Side-chain replacements in a minibinder against an ice-binding protein

The starting design was an 83-residue minibinder that laid its three strands and a helix against an ice-binding protein from Didymodactylos carnosus. All structures and outcomes here reflect a computational model's view of the interface, and none was measured in a laboratory.

Target, possibly one domain of the protein: MTGVDLGGLTLYPGVYKFDSTASIAAPRGKLTLSGSGLFIFQIGSALKTSLSSQVLLRNGTLPQCVFWLIGSSAVLGSGCKFQGILMASASIGFMDGASLVGAAYAQNAAVTLINNVITVQPACNL

Starting design: MKKYPKGIYRVTMRFRKNKKSKEWTPPVPIHIFLDKDDTSEDDLQELARKRGEQYARVMGLIDPSKNYEYEVTEIVLLQALNN

Computed backbone of the complex, before any changes:
């Protein structure tokens, strides 16, 4: 199944499962996460975000309590402002200027960086 | 024998230079995703050691060129993901 575009959505704490690819794509390149609690995104294959896309946190959402469990690889587009703990089976690629508040772990391949800022957070304490 | 279900965990660890040292690092909490059921405690602790060593090295809490001792002090299941 072709992937799901999360752009333009507002989501609340919970477990979200996508059997294939998930994206945050233009023109609605913003995903809003609202509320304190756990956000868990189980993505069956790849996560891709477009140029300058954003993950926005509202109403007490903590980046360290947002988990992206990625079955293959993630690519964060140029200038993307992303949030959460990325755990990919394969690689995680940051395009030029992409930033992350959280952490990135690649199990079987590399995390690749180009002029990126990663801001570390404390562990999720919920 | 304890087994751990598929899910996301917060695992807290501490490190010291050797068995003679009385100085432990501050708590080092990390996140572990177990992608299958029935993970043994030994396997969970080894995954935690590998992840915790990377974090502790980056934070300057241990010397990556030298041996260290570690201890897992807490294991918390944040969310079970088994079906």
């Amino acid at each position: 199944m072709t992937g799901v575009d999360l752009g333009g959505l507002t989501l609340y704490p919970g477990v979200y499962k996508f059997d294939s690819t998930a994206s945050i794509a233009a023109p609605r390149g913003k995903l809003t996460l609202s509320g304190s609690g756990l956000f868990i995104f189980q993505i069956g294959s790849a996560l891709k975000t477009s140029l300058s896309s954003q993950v926005l946190l509202r109403n007490g959402t903590l980046p360290q309590c947002v988990f992206w469990l990625i079955g293959s690889s993630a690519v964060l587009g140029s200038g993307c402002k992303f949030q959460g703990i990325l755990m990919a089976s394969a690689s995680i690629g940051f395009m030029d200027g992409a930033s992350l508040v959280g952490a990135a772990y690649a199990q079987n391949a590399a995390v690749t960086l180009i002029n990126n800022v990663i801001t570390v957070q404390p562990a999720c304490n919920l | 024998m304890k087994k751990y279900p598929k899910g996301i965990y917060r695992v807290t660890m501490r490190f010291r230079k050797n068995k003679k040292s009385k100085e432990w690092t501050p708590p080092v909490p990390i996140h572990i995703f177990l992608d299958k059921d029935d993970t043994s405690e030994d396997d969970l602790q080894e995954l935690a050691r590998k992840r915790g060593e990377q974090y502790a090295r980056v934070m300057g809490l241990i010397d990556p060129s030298k041996n260290y001792e570690y201890e897992v002090t807490e294991i918390v299941l944040l969310q079970a993901l088994n079906n």

The binder's I8, H31, F33 and L78 covered a hydrophobic strand patch formed by target F67 and L69. Binder R10, P29 and H31 met target A123 in a loop, where R10 and H31 also hydrogen-bonded to the backbone of C124. Binder Q79 and L81 rested on target V15 and I40, and R51, in the helix, lay against target Y105. Every replacement below was made in the binder, on the running best.

With K19->D and V58->Q, the complex was predicted to be tighter than the starting one. Neither position, in a loop and the helix respectively, touched the target steadily before or after, so the contacts did not explain the gain. This design became the running best.

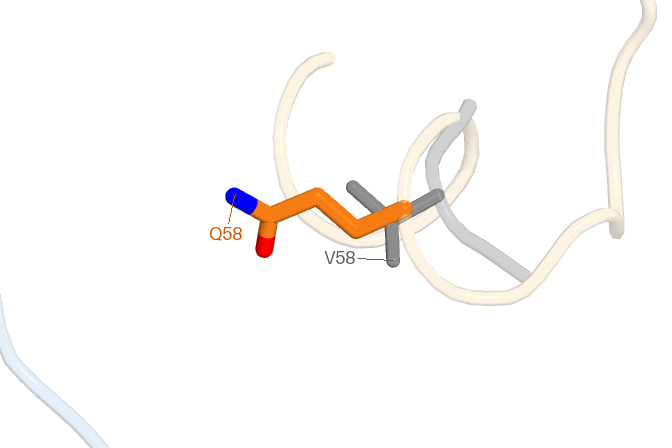
V58->Q, with no target residue near enough to draw; close-ups show old side chains in gray, new ones in orange and target residues in blue. Each close-up shows one of several predicted models, with close polar atoms joined by dashes; some don't hold up in repeat predictions, and the text doesn't count them.

As for H31->E and L78->V, predicted binding suffered, and both were discarded. Glutamate still touched target F67 but lost the histidine's contact with A123 and hydrogen bond to C124. Valine settled on target L38, which leucine had only grazed. A carboxylate may fit poorly where a ring had both packed and bonded.

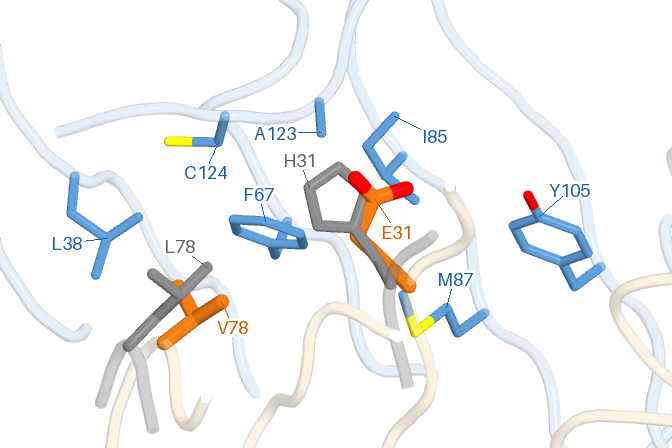
H31->E and L78->V with target L38, F67, A123 and C124.

Carrying R10->F and I32->V, the binder was expected to bind far less readily. Phenylalanine kept the contact with target A123, but its side chain has no donor, and the hydrogen bond to C124 disappeared. That seemed the likelier cause, since I32 had merely brushed target M87 before valine lost the contact.

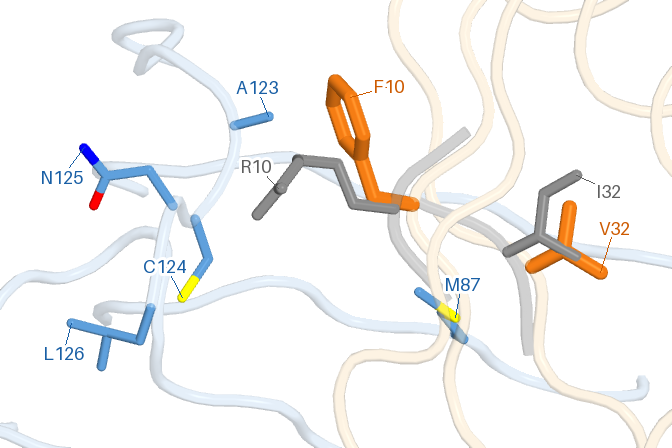
R10->F and I32->V with target M87, A123, C124 and N125.

When H31->S and F33->L were tried, modelled binding dropped steeply. The binder could no longer be placed with confidence. Both rings had been removed from its second strand, and serine was probably too short to span target F67 and C124 as histidine had.

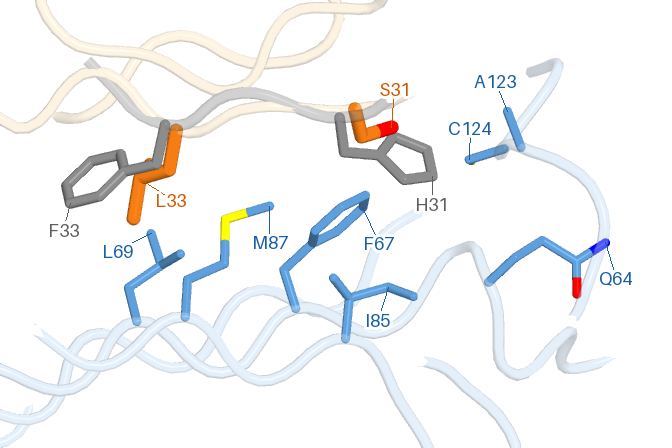
H31->S and F33->L laid onto the earlier pose, with target F67, L69, A123 and C124.

H31->N with F33->Q seemed to diminish predicted affinity greatly. Again no reliable pose emerged. Amides can form hydrogen bonds, but they presumably made poor substitutes for rings over the nonpolar target F67 and L69.

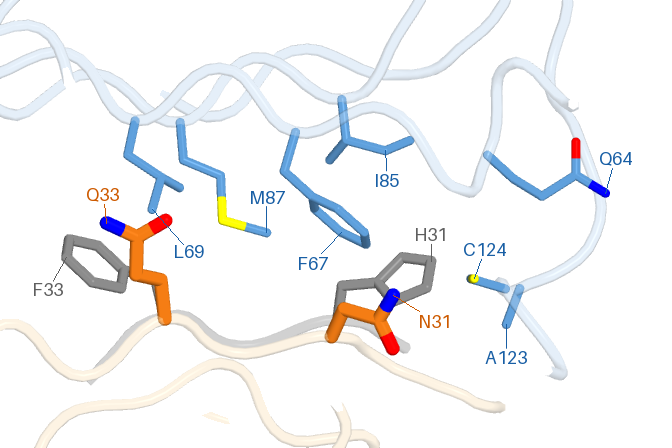
H31->N and F33->Q laid onto the earlier pose, with target F67, L69, A123 and C124.

The complex bearing L78->V and Q79->E was computed to be looser than with the running best. Valine packed on target L38 and F67, while glutamate kept I40 and traded V15 for L38. New contacts from the helix did not compensate. A charge among hydrophobic residues may have been costly, though valine could have shared the blame.

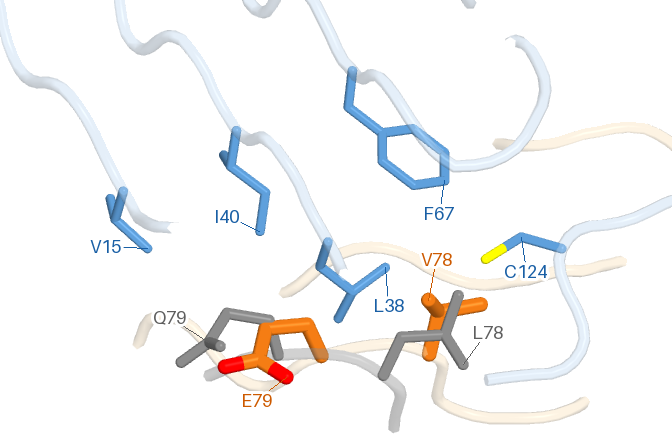
Q79->E and L78->V with target V15, L38, I40 and F67.

In the case of F33->A and R51->N, predicted binding was essentially unaffected, and the running best stayed. Alanine still reached target L69, and asparagine still met Y105. Binder Q54 gained a hydrogen bond to the backbone of target A106, while contacts with V15 were lost. The ring at 33 appeared dispensable here, although opposing effects could have cancelled.

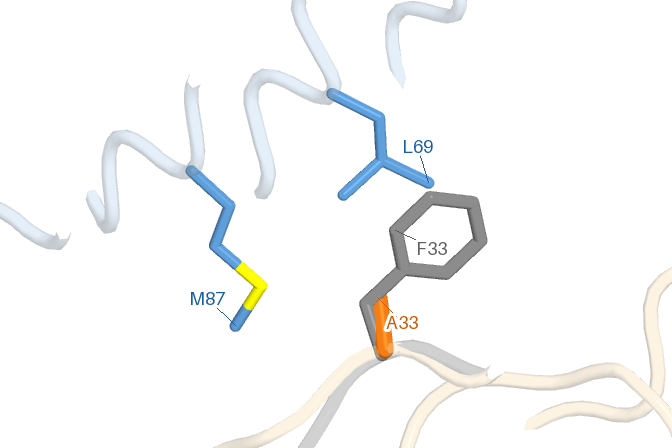
F33->A with target L69 and M87.

Given P29->W and H31->I, the binder was predicted to engage the target far less readily. Its placement became uncertain. Tryptophan may have crowded target A123, where the compact proline had sat, and isoleucine could not offer a side-chain hydrogen bond to C124.

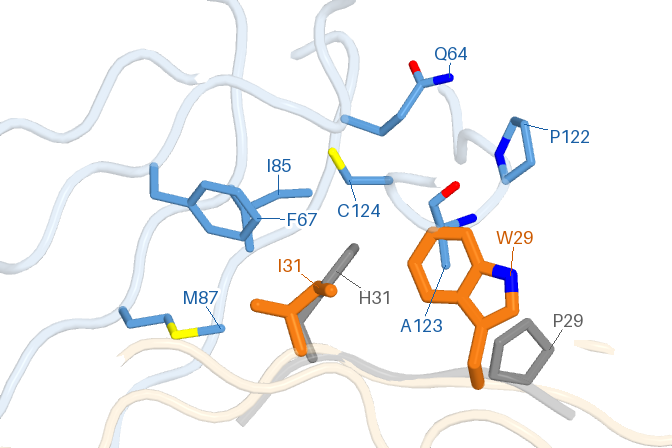
H31->I and P29->W laid onto the earlier pose, with target F67, P122, A123 and C124.

With I8->T and H31->E, binding fell sharply, according to the model. No dependable pose remained. H31->E had retained one when paired with L78->V, which suggested that polar threonine, replacing isoleucine on target F67 and L69, added to the damage.

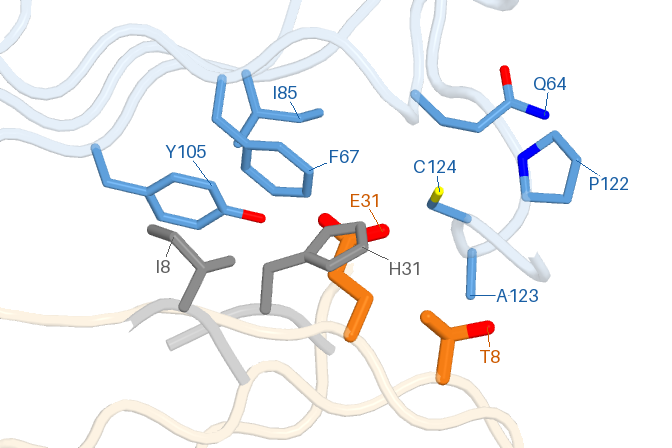
H31->E and I8->T with target F67, I85, A123 and C124.

Y55->L and M59->Y, both in the helix, appeared to lower computed affinity. Leucine kept a faint contact with target Y105 but lost the one with V120, and the new tyrosine packed on V120 as methionine had. These small shifts gave no clear explanation.

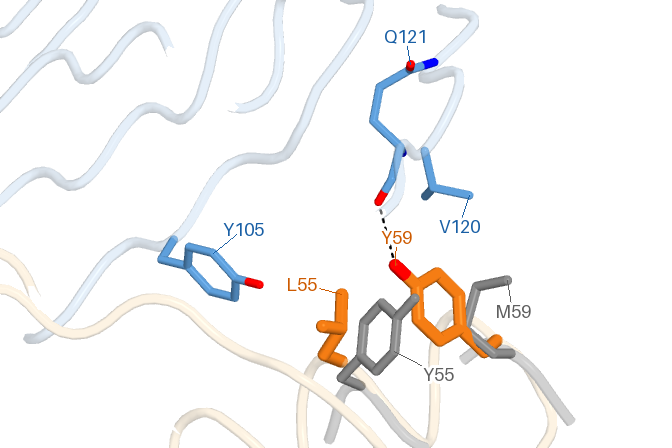
M59->Y and Y55->L with target Y105, V120 and Q121.

The complex with H31->Q and L78->N was predicted to be much looser. The model could not settle on a pose. Both replacements put amides near target F67, where leucine had made only light contact, and glutamine may have been too flexible to stand in for the histidine ring.

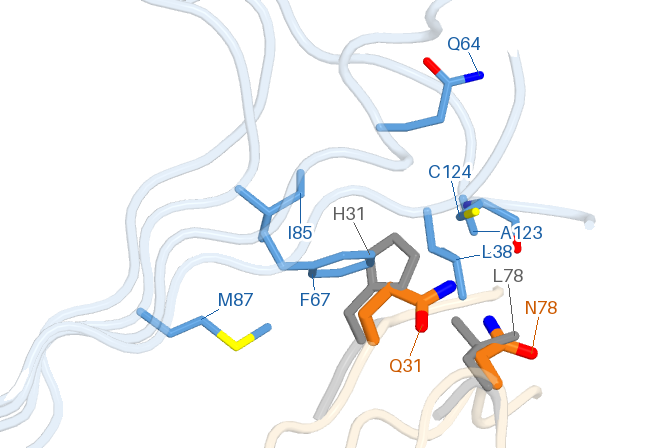
H31->Q and L78->N laid onto the earlier pose, with target L38, F67, A123 and C124.

For R51->G and L78->R, modelled binding suffered. The binder adopted a different pose, in which position 51 left target Y105 and hydrogen-bonded through its backbone to Q42, while R78 found no steady partner. Glycine may have loosened the helix, and arginine probably suited the hydrophobic patch poorly.

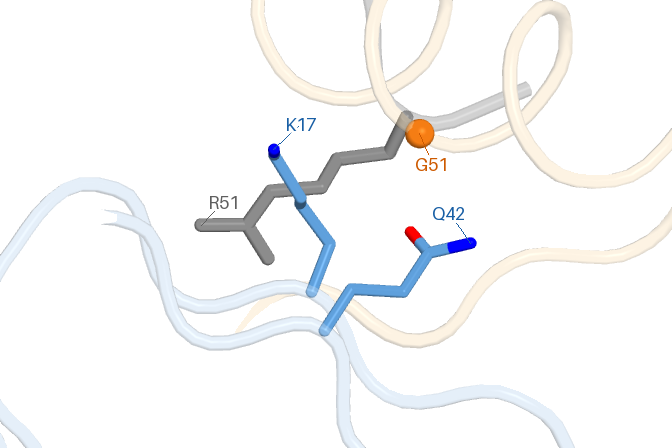
R51->G with target K17 and Q42, the old binder laid onto the new pose.

Bearing L78->G and Q79->S, the binder was expected to bind much less readily. It had no trustworthy pose. Shortening both side chains probably uncovered target V15 and I40, and glycine may also have destabilized the binder's third strand.

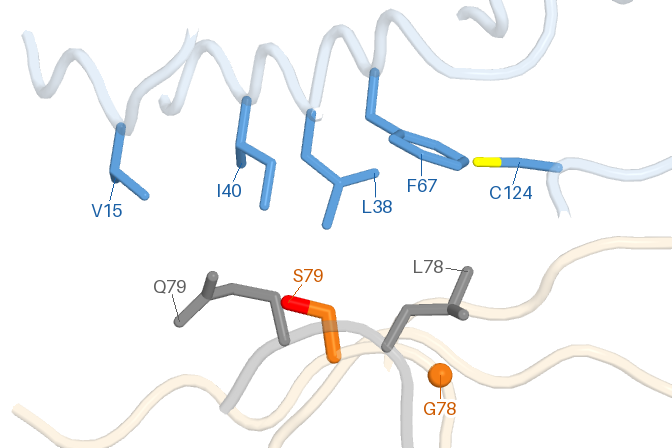
Q79->S and L78->G with target V15, L38, I40 and F67.

When F33->L and L81->S were tested, predicted binding plunged. The placement was again unreliable. Since even alanine had been tolerated at 33 in another pairing, suspicion fell on serine, small and polar where L81 had covered target V15, I40 and Q42. Leucine's branched shape at 33 could not be excluded, however.

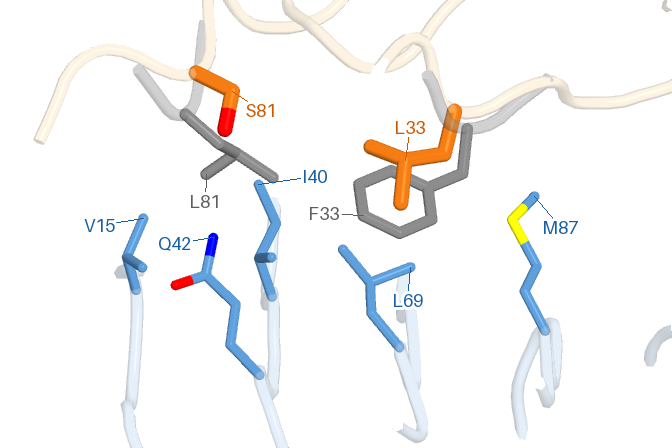
L81->S and F33->L with target V15, I40, Q42 and L69.

P29->E with R51->N seemed to enhance predicted affinity, and this design became the running best. The new residues kept the old partners, target A123 and Y105 respectively. Nearby, binder H31 gained target I85 and M87, and F33 also reached M87, although Q79 lost V15. The binder may have seated more closely, but neither replacement could be credited alone.

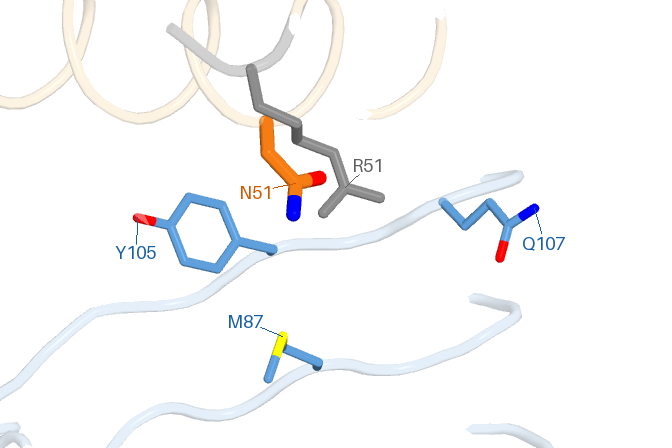
R51->N with target M87, Y105 and Q107.

The complex carrying N51->H and Q58->V was computed to be far looser than with the running best. Histidine stayed on target Y105, but valine lost a contact that Q58 by then made with target I118. Binder H31 left I85, F33 left M87, and Q54 lost its hydrogen bond to A106, suggesting that changes in the helix had shifted the strands too.

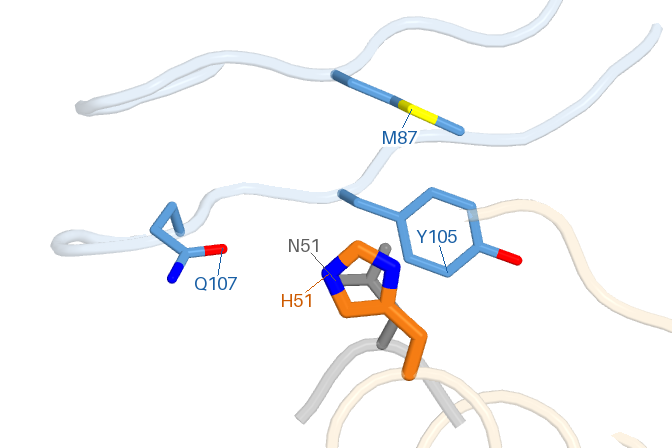
N51->H with target M87, Y105 and Q107.

As for N51->W and Q54->F, predicted binding weakened. Tryptophan spread across target Y105, A106 and Q107, but phenylalanine only grazed A104, giving up glutamine's packing on Y105 and hydrogen bond to A106. Binder H31 and F33 both lost target M87, so the added bulk may have propped the binder away.

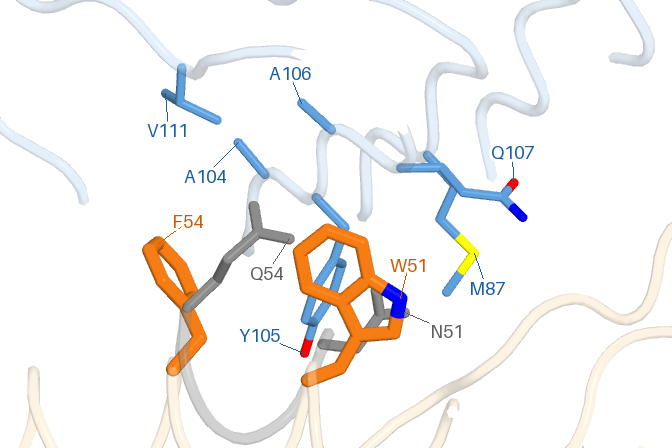
Q54->F and N51->W with target M87, A104, Y105, A106 and Q107.

With I8->V and Y55->D, the binder was predicted to bind more readily, and both replacements were kept. Valine let go of target I40 but still covered F67 and L69. Aspartate lost tyrosine's contact with target V120, yet packed on Y105 and hydrogen-bonded to it. Binder K50 gained a bond to the backbone of target Q107, and Q54 switched its bond from A106 to A104. These polar contacts plausibly outweighed the lost packing, though the two replacements were not tested apart.

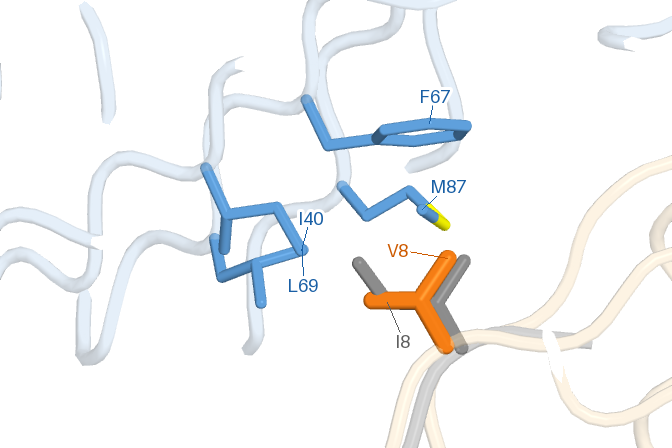
I8->V with target I40, F67, L69 and M87.

That design was the overall best, combining I8->V, K19->D, P29->E, R51->N, Y55->D and V58->Q. It had a confidently modelled interface and was predicted to bind far better than the starting design.

Final design: MKKYPKGVYRVTMRFRKNDKSKEWTPPVEIHIFLDKDDTSEDDLQELARKNGEQDARQMGLIDPSKNYEYEVTEIVLLQALNN

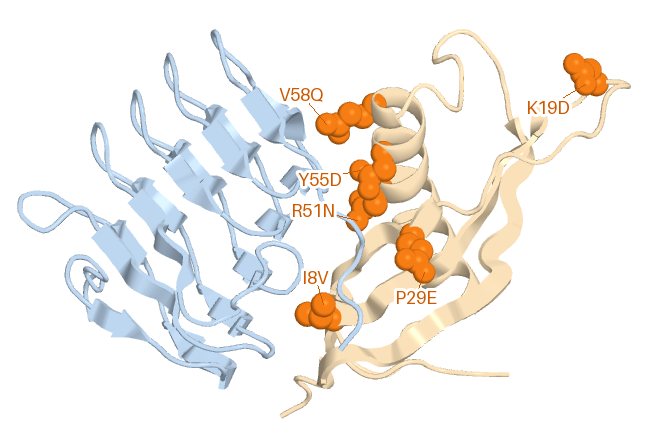
The final complex, with the target in pale blue, the binder in pale orange and side chains that differ from the start as orange spheres.

Overall, the predictions favored nonpolar cover for the target's strands: valine or isoleucine at binder position 8 and leucine at 78 over F67 and L69, phenylalanine at 33 over L69 and M87, and leucine at 81 with neutral glutamine at 79 over V15 and I40. At the target's C124 backbone, they favored the hydrogen bonds from binder R10 and H31. Every design that replaced either fared worse, though always alongside a second change.

Around target Y105, the predictions favored modest polar side chains on the helix, namely N51, Q54 and D55, with K50 reaching Q107 and glutamine kept at 58. They weighed against new aromatic bulk at 29, 51 and 54, glycine at 51 or 78, and charged or small polar side chains over the hydrophobic strands.